# Mutating a minibinder against a MaoC-like protein

Target sequence: MPRYYFEDFKVGDAWVFGTWSLSKEEMLAFAREHDPQPIHADEAAAARTPFGGVIASGWQTTLRCIRMFVDGLMAETAGLASPGLDELRWHKPVRAGEVISARAEVIEVGESRSRPDRGRVHFLISGVDAGGEPVMSAKGFFFVARRPPAQP

Starting binder sequence: GVVDMTAEEIIAKQSEQERKEVKKELKKSDDKANVVATFIALLITRNGMKGKGIKVTPDDAEKIIEALEAL

Backbone model:
Amino acid sequence: MPRYYFEDFKVGDAWVFGTWSLSKEEMLAFAREHDPQPIHADEAAAARTPFGGVIASGWQTTLRCIRMFVDGLMAETAGLASPGLDELRWHKPVRAGEVISARAEVIEVGESRSRPDRGRVHFLISGVDAGGEPVMSAKGFFFVARRPPAQP
Amino acid sequence: GVVDMTAEEIIAKQSEQERKEVKKELKKSDDKANVVATFIALLITRNGMKGKGIKVTPDDAEKIIEALEAL
């Protein structure tokens, strides 16, 4: 049974999920399969850019943060799906070995007039570097079931 | 999943050296809540709590900051 239902989320609620990092090998493998821009997939080409070396695909940084959000919160939440993200930003490059913290915050809660068995929870999901600067942020609504009525 | 921890429980998991480092970062920062969140993220990873989330209310963050600044 889920631990969290719609009524359990309030604006300002926040979670910290720990840290992640990427090896160069992980970055290259992901980029070559999913996002083979030279700055992500080709060390020699990336070295000739102002970046001075490969940087992680933004998609990979996003998936790292989303996985931790799922494992740390949504796997215990009565989730009914998400219609997607209304915002995704890649604020800074992420390099091999950088330690990034994953977090989430509730920025809005809303009723569903057409589906009274659920509400909408708007999360800001973030990856933050050691200096406190966001490297990745995403905003998205998740539909969350209301708590079932108590049994007589 | 989510782990419910009080400010006291979070502080109790940190080492003496970690406390000193967090206090140093708190003195430097205009965004003290961000420093606390970063510290908690490191605790989760270091203590083998992978796949866990720690809920941090604004009230809990303030209590942690106050407790650390008092030490």
């Amino acid at each position: 049974m889920p631990r969290y239902y719609f009524e359990d989320f309030k604006v300002g609620d926040a979670w910290v999920f720990g840290t992640w990092s990427l090896s160069k090998e992980e970055m290259l493998a992901f980029a070559r399969e999913h996002d083979p821009q030279p700055i992500h997939a080709d060390e020699a080409a990336a070295a000739r850019t102002p970046f001075g070396g490969v940087i992680a695909s933004g998609w990979q940084t996003t998936l790292r943060c989303i996985r931790m959000f799922v494992d740390g919160l949504m796997a215990e939440t009565a989730g009914l799906a998400s219609p997607g993200l209304d915002e995704l930003r890649w604020h800074k490059p992420v390099r091999a070995g950088e330690v990034i913290s994953a977090r989430a915050e509730v920025i809005e809660v809303g009723e569903s007039r057409s589906r009274p068995d659920r509400g909408r929870v708007h999360f800001l999901i973030s990856g933050v570097d050691a200096g406190g600067e966001p490297v990745m942020s995403a905003k998205g609504f998740f539909f969350v079931a209301r708590r079932p009525p108590a049994q007589p | 999943g989510v782990v419910d921890m009080t400010a006291e429980e979070i502080i109790a998991k940190q080492s003496e050296q970690e406390r000193k480092e967090v206090k140093k970062e708190l003195k430097k920062s205009d965004d003290k809540a961000n420093v606390v969140a970063t510290f908690i993220a490191l605790l989760i990873t270091r203590n083998g709590m992978k796949g866990k989330g720690i809920k941090v209310t604004p009230d809990d963050a303030e209590k942690i900051i106050e407790a650390l600044e008092a030490l």

The target was a MaoC-like domain-containing protein from unclassified Candidatus Rokubacteria. The 71-residue binder laid its second helix across target strand residues V16 to T19, S101 and R103. Binder I54 and V56 paired backbone to backbone with target V16 and A14, while the binder's N-terminal loop reached target R3, Y4, W15 and the helical stretch from D71 to E76.

All structures and binding outcomes here were computed, and none was tested experimentally. Each candidate carried binder mutations made on the incumbent, the best design up to that point.

## 1. G53W/V56Y

Against the incumbent, G53W/V56Y lost on predicted affinity. Binder G53 had grazed target V16, F17 and G72, and binder V56 had paired with target A14. The candidate could not be placed reliably, so crowding by the aromatic rings was only a possible cause.

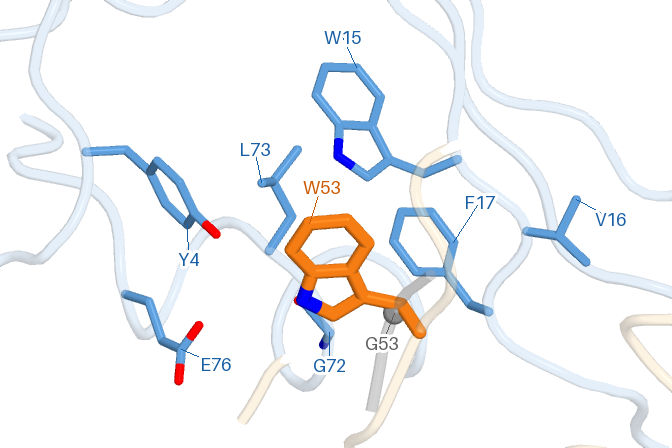
G53W near target W15, F17 and G72, with the old residue in gray, the new in orange and the target in blue. These views use one predicted model apiece and draw its polar contacts as dashes; the text follows the consensus of the predictions, so the two can differ.

## 2. Q14L/N34T

Q14L/N34T was flagged for a large predicted affinity gain and became the incumbent. In helix 2, T34 gave up asparagine's hydrogen bonds to target R103 and G132 but still rested against G132. Binder V2 gained a backbone hydrogen bond with target G72. Position 14, in helix 1, had no lasting contact before or after. These changes did not readily explain so large a gain.

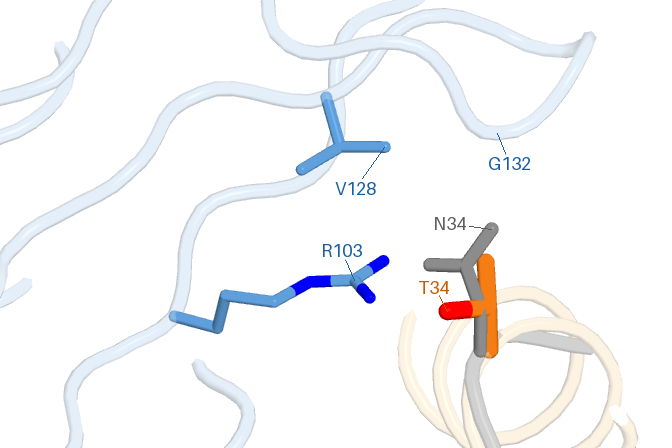
N34T beside target R103, V128 and G132.

## 3. A37K/G53A

With A37K/G53A adopted, the target was predicted to be held more tightly, and both mutations were carried forward. Both old residues had only skimmed the surface. Now the long lysine chain in helix 2 lay against target V16, and the loop alanine nestled against target W15, F17 and G72. Either added nonpolar contact may have helped.

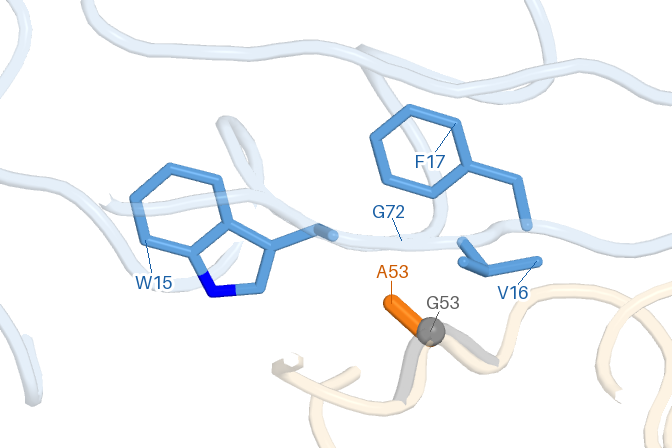
G53A among target W15, V16, F17 and G72.

## 4. V2Y/T57Y

Following V2Y/T57Y, predicted binding was reduced. Binder Y2 still touched target Y4 and W15, but traded backbone hydrogen bonds to target R3, G72 and E76 for bonding to Y4. Binder D4 lost its salt bridge to target R3, suggesting that the ring displaced the N-terminal loop. Binder Y57 found no stable partner.

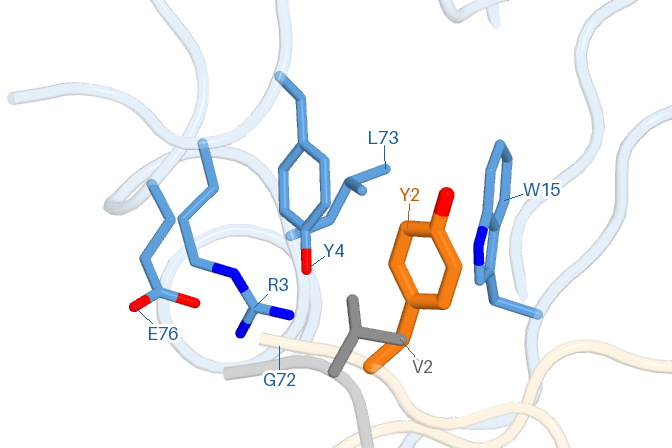
V2Y near target R3, Y4, W15 and E76.

## 5. A41L/K55S

What A41L/K55S did to modelled binding was reduce it sharply, leaving no trustworthy pose. Binder A41 had sat against target G18 and S101, where leucine may not fit. Binder K55 had leaned on target W15 and formed a salt bridge with target D13, which a neutral serine cannot supply.

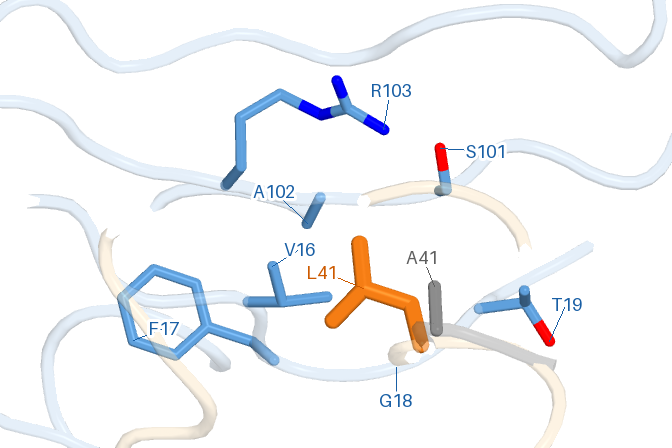
A41L laid onto the earlier design's pose, near target G18, T19 and S101.

## 6. T38K/A53V

Against the incumbent, T38K/A53V lost heavily on predicted affinity. Binder position 38 exchanged its hydrogen bond to target R103 for one to the target A130 backbone. The branched V53 added contact with target V16, but binder G1 and V2 lost their backbone pairing with target D71 and G72. Extra bulk near G72 may have disturbed that pairing.

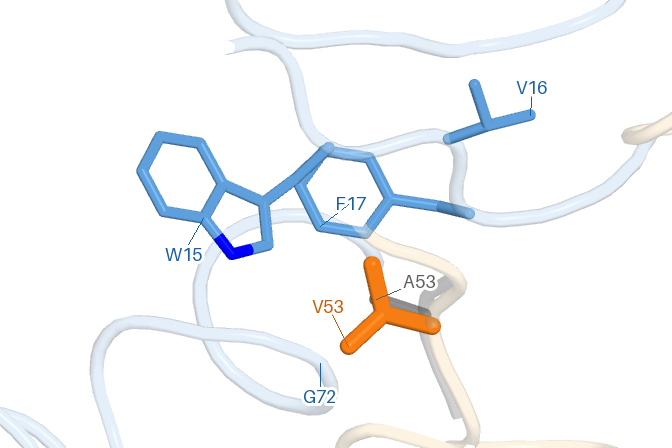
A53V among target W15, V16, F17 and G72.

## 7. D4Q/I40T

D4Q/I40T was flagged for a predicted affinity loss. Neutral glutamine removed the N-terminal loop's salt bridge to target R3, and binder V2 lost its backbone bond to target E76. In helix 2, the smaller, more polar threonine scarcely reached target V16, where isoleucine had rested. Either mutation could have been responsible.

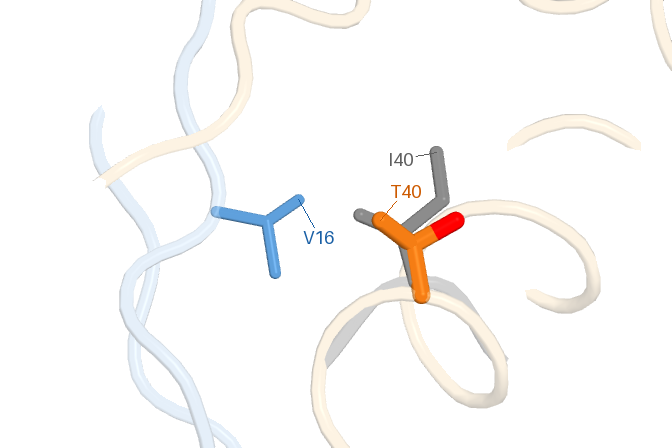
I40T beside target V16.

## 8. K37R/A41M

Had K37R/A41M been adopted, the expected hold on the target would have been far weaker. Binder R37 kept contact with target V16 but brought its positive charge close to target R103. Binder M41 touched target V16 in place of G18, while binder T34 and L42 lost their contacts. Repulsion, bulk or both may have shifted the helix.

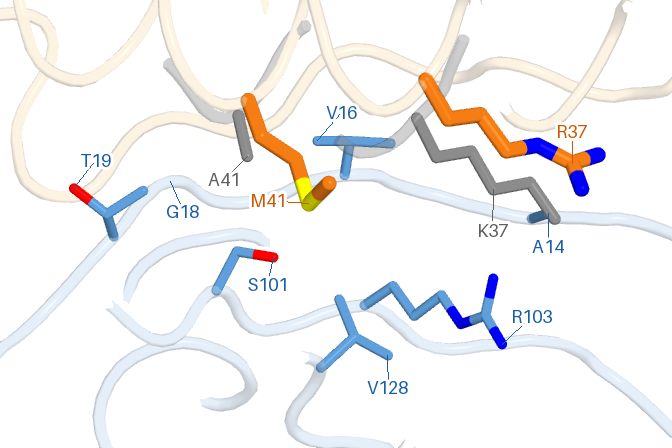
K37R and A41M near target V16, G18, S101 and R103.

## 9. V2A/A41G

Following V2A/A41G, predicted binding was essentially unaltered, and the incumbent stayed. Binder A2 lost contact with target W15 but preserved its backbone hydrogen bonds. Binder G41 only brushed the target strand. Smaller residues seemed tolerable at both positions, perhaps because the backbone did much of the work at position 2.

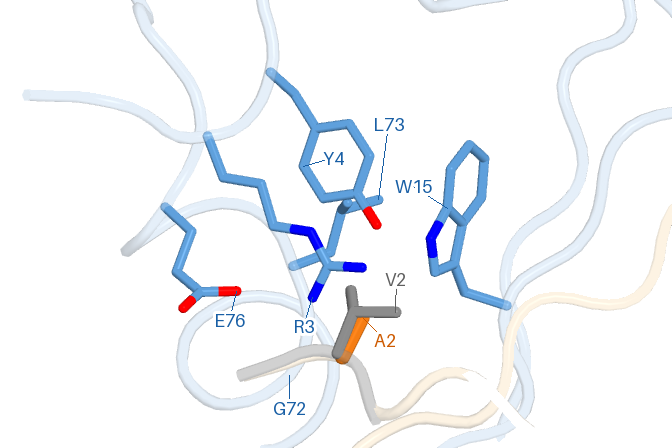
V2A near target R3, Y4, W15 and G72.

## 10. V2M/P58N

What V2M/P58N did to computed binding was reduce it. Methionine maintained contact with target Y4 and W15 but lost the backbone bonds to target R3 and G72, again suggesting that a larger side chain unsettled the loop. In helix 3, asparagine gave up proline's faint contact with target G12.

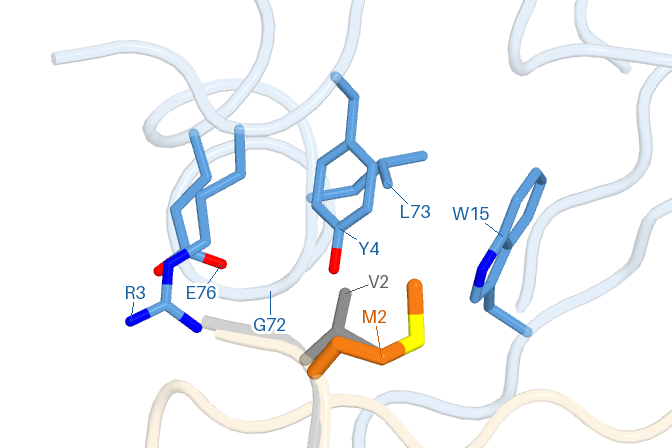
V2M near target R3, Y4, W15 and G72.

## 11. V2Y/G51K

Against the incumbent, V2Y/G51K lost on modelled affinity. Binder Y2 lay against target R3 alone, without the former hydrogen bonds or aromatic neighbours, and binder G1 let go of target D71. The loop lysine offered no persistent contact in return.

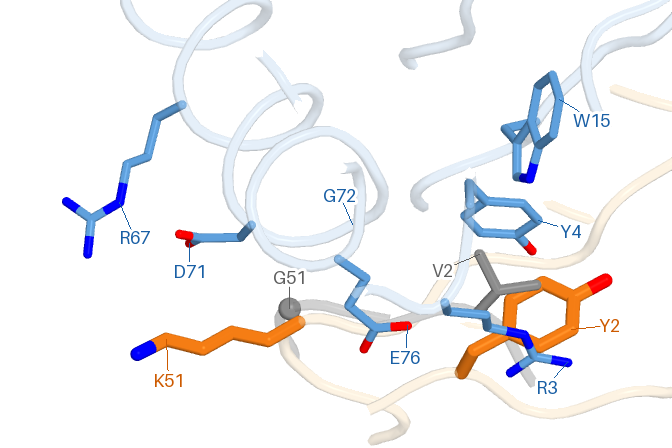
V2Y and G51K near target R3, Y4, D71 and G72.

## 12. K37L/I40T

K37L/I40T was flagged for a computed affinity loss. Leucine touched target R103 as well as V16, but threonine again hardly reached target V16. This repeat loss with I40T suggested that the exposed valine needs a hydrophobic partner there, although removing the lysine's charge may also have mattered.

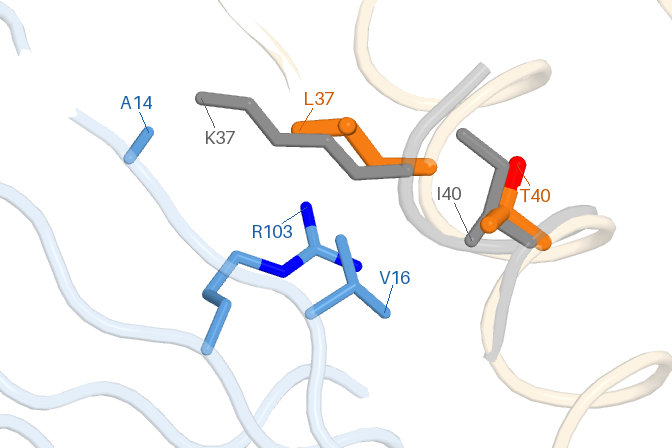
K37L and I40T near target A14, V16 and R103.

## 13. V2M/A41T

With V2M/A41T, the target was predicted to be held far more weakly. No dependable pose emerged, so the new contacts were unknown. V2M had accompanied a milder loss in candidate 10, which cast suspicion on the branched threonine in the close space against target G18 and S101.

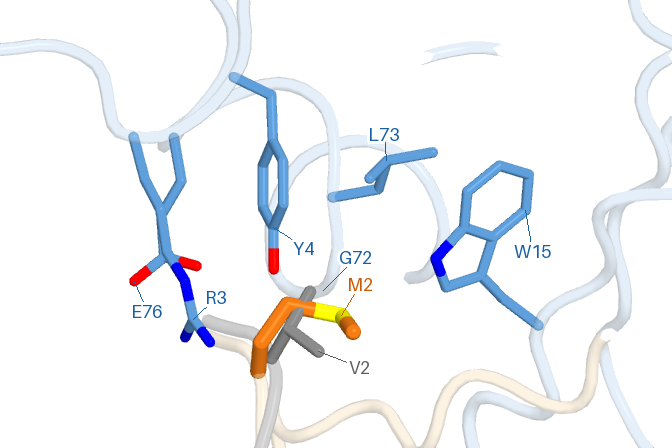
V2M beside target Y4, W15, L73 and E76.

## 14. T38Y/I44F

Following T38Y/I44F, predicted binding was greatly reduced. Tyrosine dropped the hydrogen bond to target R103 and reached target V99, S101, D129 and A130 instead. Phenylalanine only skimmed target V16, F17 and G18, where isoleucine had fitted closely. The binder's N-terminal loop also lost bonds, so the rings may have pushed the binder out of position.

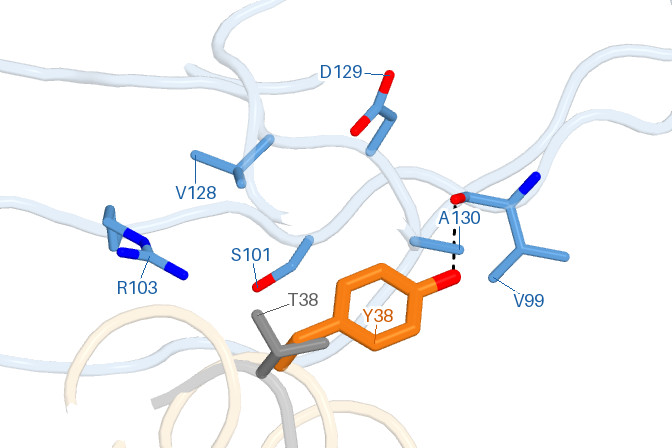
T38Y near target V99, S101, R103 and A130.

## 15. V2L/A41L

What V2L/A41L did to expected binding was weaken it severely. As with the earlier A41L candidate, no reliable complex was obtained. Poor room for leucine against target G18 and S101 was a plausible shared cause, though V2L may also have upset the loop's backbone bonds.

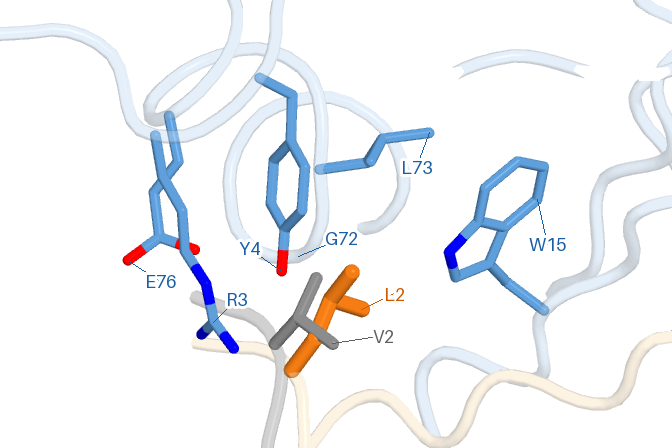
V2L near target R3, Y4, W15 and E76.

## 16. A41N/T45N

Against the incumbent, A41N/T45N lost by a wide margin on predicted affinity. Binder N41 added hydrogen bonds to the target backbone at F17 and G18, and binder N45 retained those to target T19. However, binder T34 and L42 came away from target G132 and T19. The new polar bonds apparently could not offset a less well seated helix.

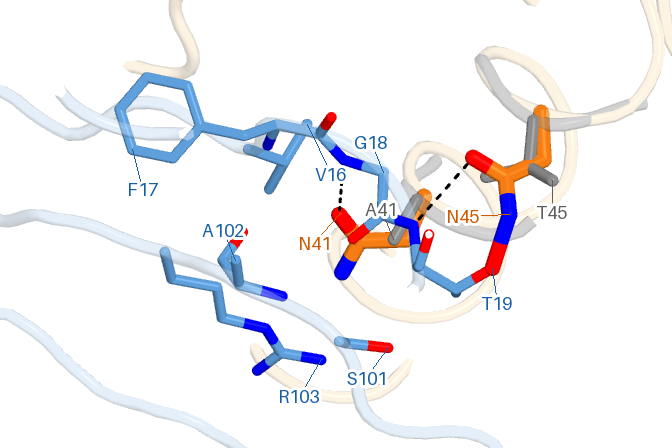
A41N and T45N near target F17, G18, T19 and S101.

## 17. A33D/K52E

A33D/K52E was flagged for a predicted affinity gain and became the incumbent. Binder position 33 still had no consistent contact, and loop position 52 still only grazed target V16, F17 and G72. Binder V2 gained packing against target R3 but lost its bond with target G72. The contacts left the gain unexplained, although the added negative charge might have suited nearby target arginines.

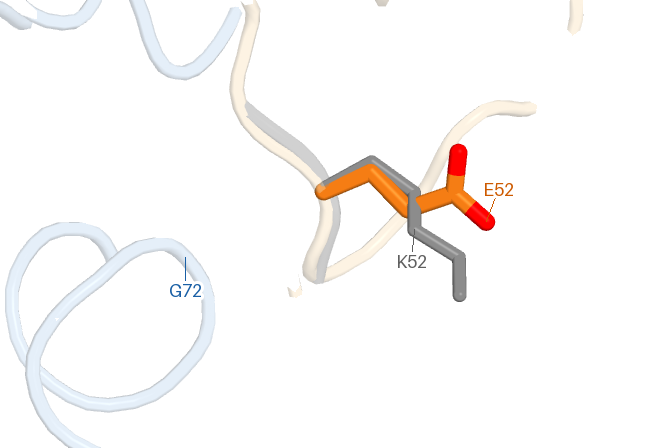
K52E beside target G72.

## 18. E18F/A61L

With E18F/A61L adopted, the target was predicted to be held more tightly, and both mutations were kept. Neither position, in helices 1 and 3, engaged the target steadily before or after. Elsewhere, binder K37 gained a salt bridge with target E105, binder T38 showed its earlier hydrogen bond to target R103 anew, and binder V56 settled against target A14. The hydrophobic replacements may have acted indirectly, through the binder's own fold.

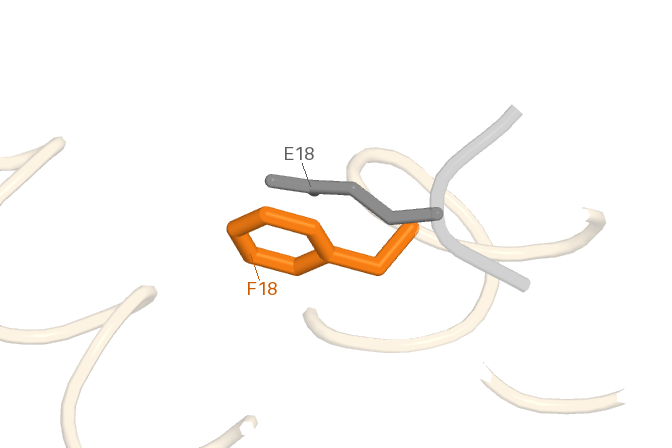
E18F, with no target residue close enough to be drawn.

## The final design

Candidate 18 was the best overall, with far stronger predicted binding than the starting design. It carried Q14L/E18F/A33D/N34T/A37K/K52E/G53A/A61L.

Final binder sequence: GVVDMTAEEIIAKLSEQFRKEVKKELKKSDDKDTVVKTFIALLITRNGMKGEAIKVTPDDLEKIIEALEAL

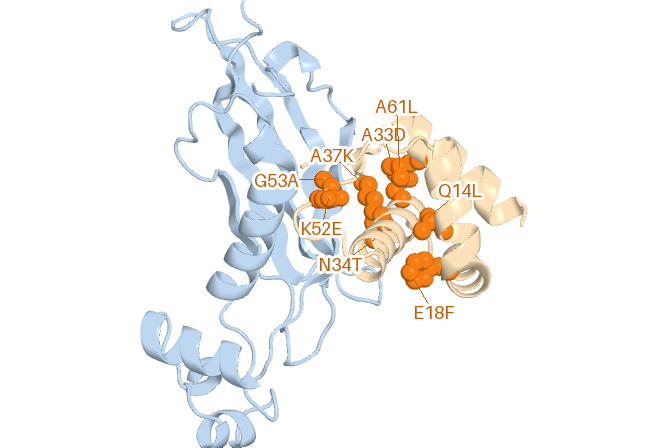
The whole final complex, with the target in pale blue, the binder in pale orange and the mutated side chains as orange spheres.

## What this target wants from a binder

The predictions favored a helix lying close against the target's strands. That meant alanine at binder position 41, with glycine apparently tolerated, and isoleucines at 40 and 44 over target V16 to G18. Binder T38 and T45 supplied compact hydrogen-bonding groups for target R103 and T19, while binder K37 offered both packing against target V16 and a charge for target E105.

Beside the helix, they favored backbone pairing through binder I54 and V56, alanine at 53, and salt bridges from binder D4 and K55 to target R3 and D13. Valine or alanine at binder position 2 preserved the N-terminal backbone bonds. Predicted gains also came from mutations with little or no target contact.

The predictions disfavored anything larger than alanine at binder positions 41 and 53, long or aromatic residues at 2 and 38, threonine at 40 and phenylalanine at 44. Because mutations always came in pairs, each of these single-position preferences remains an inference.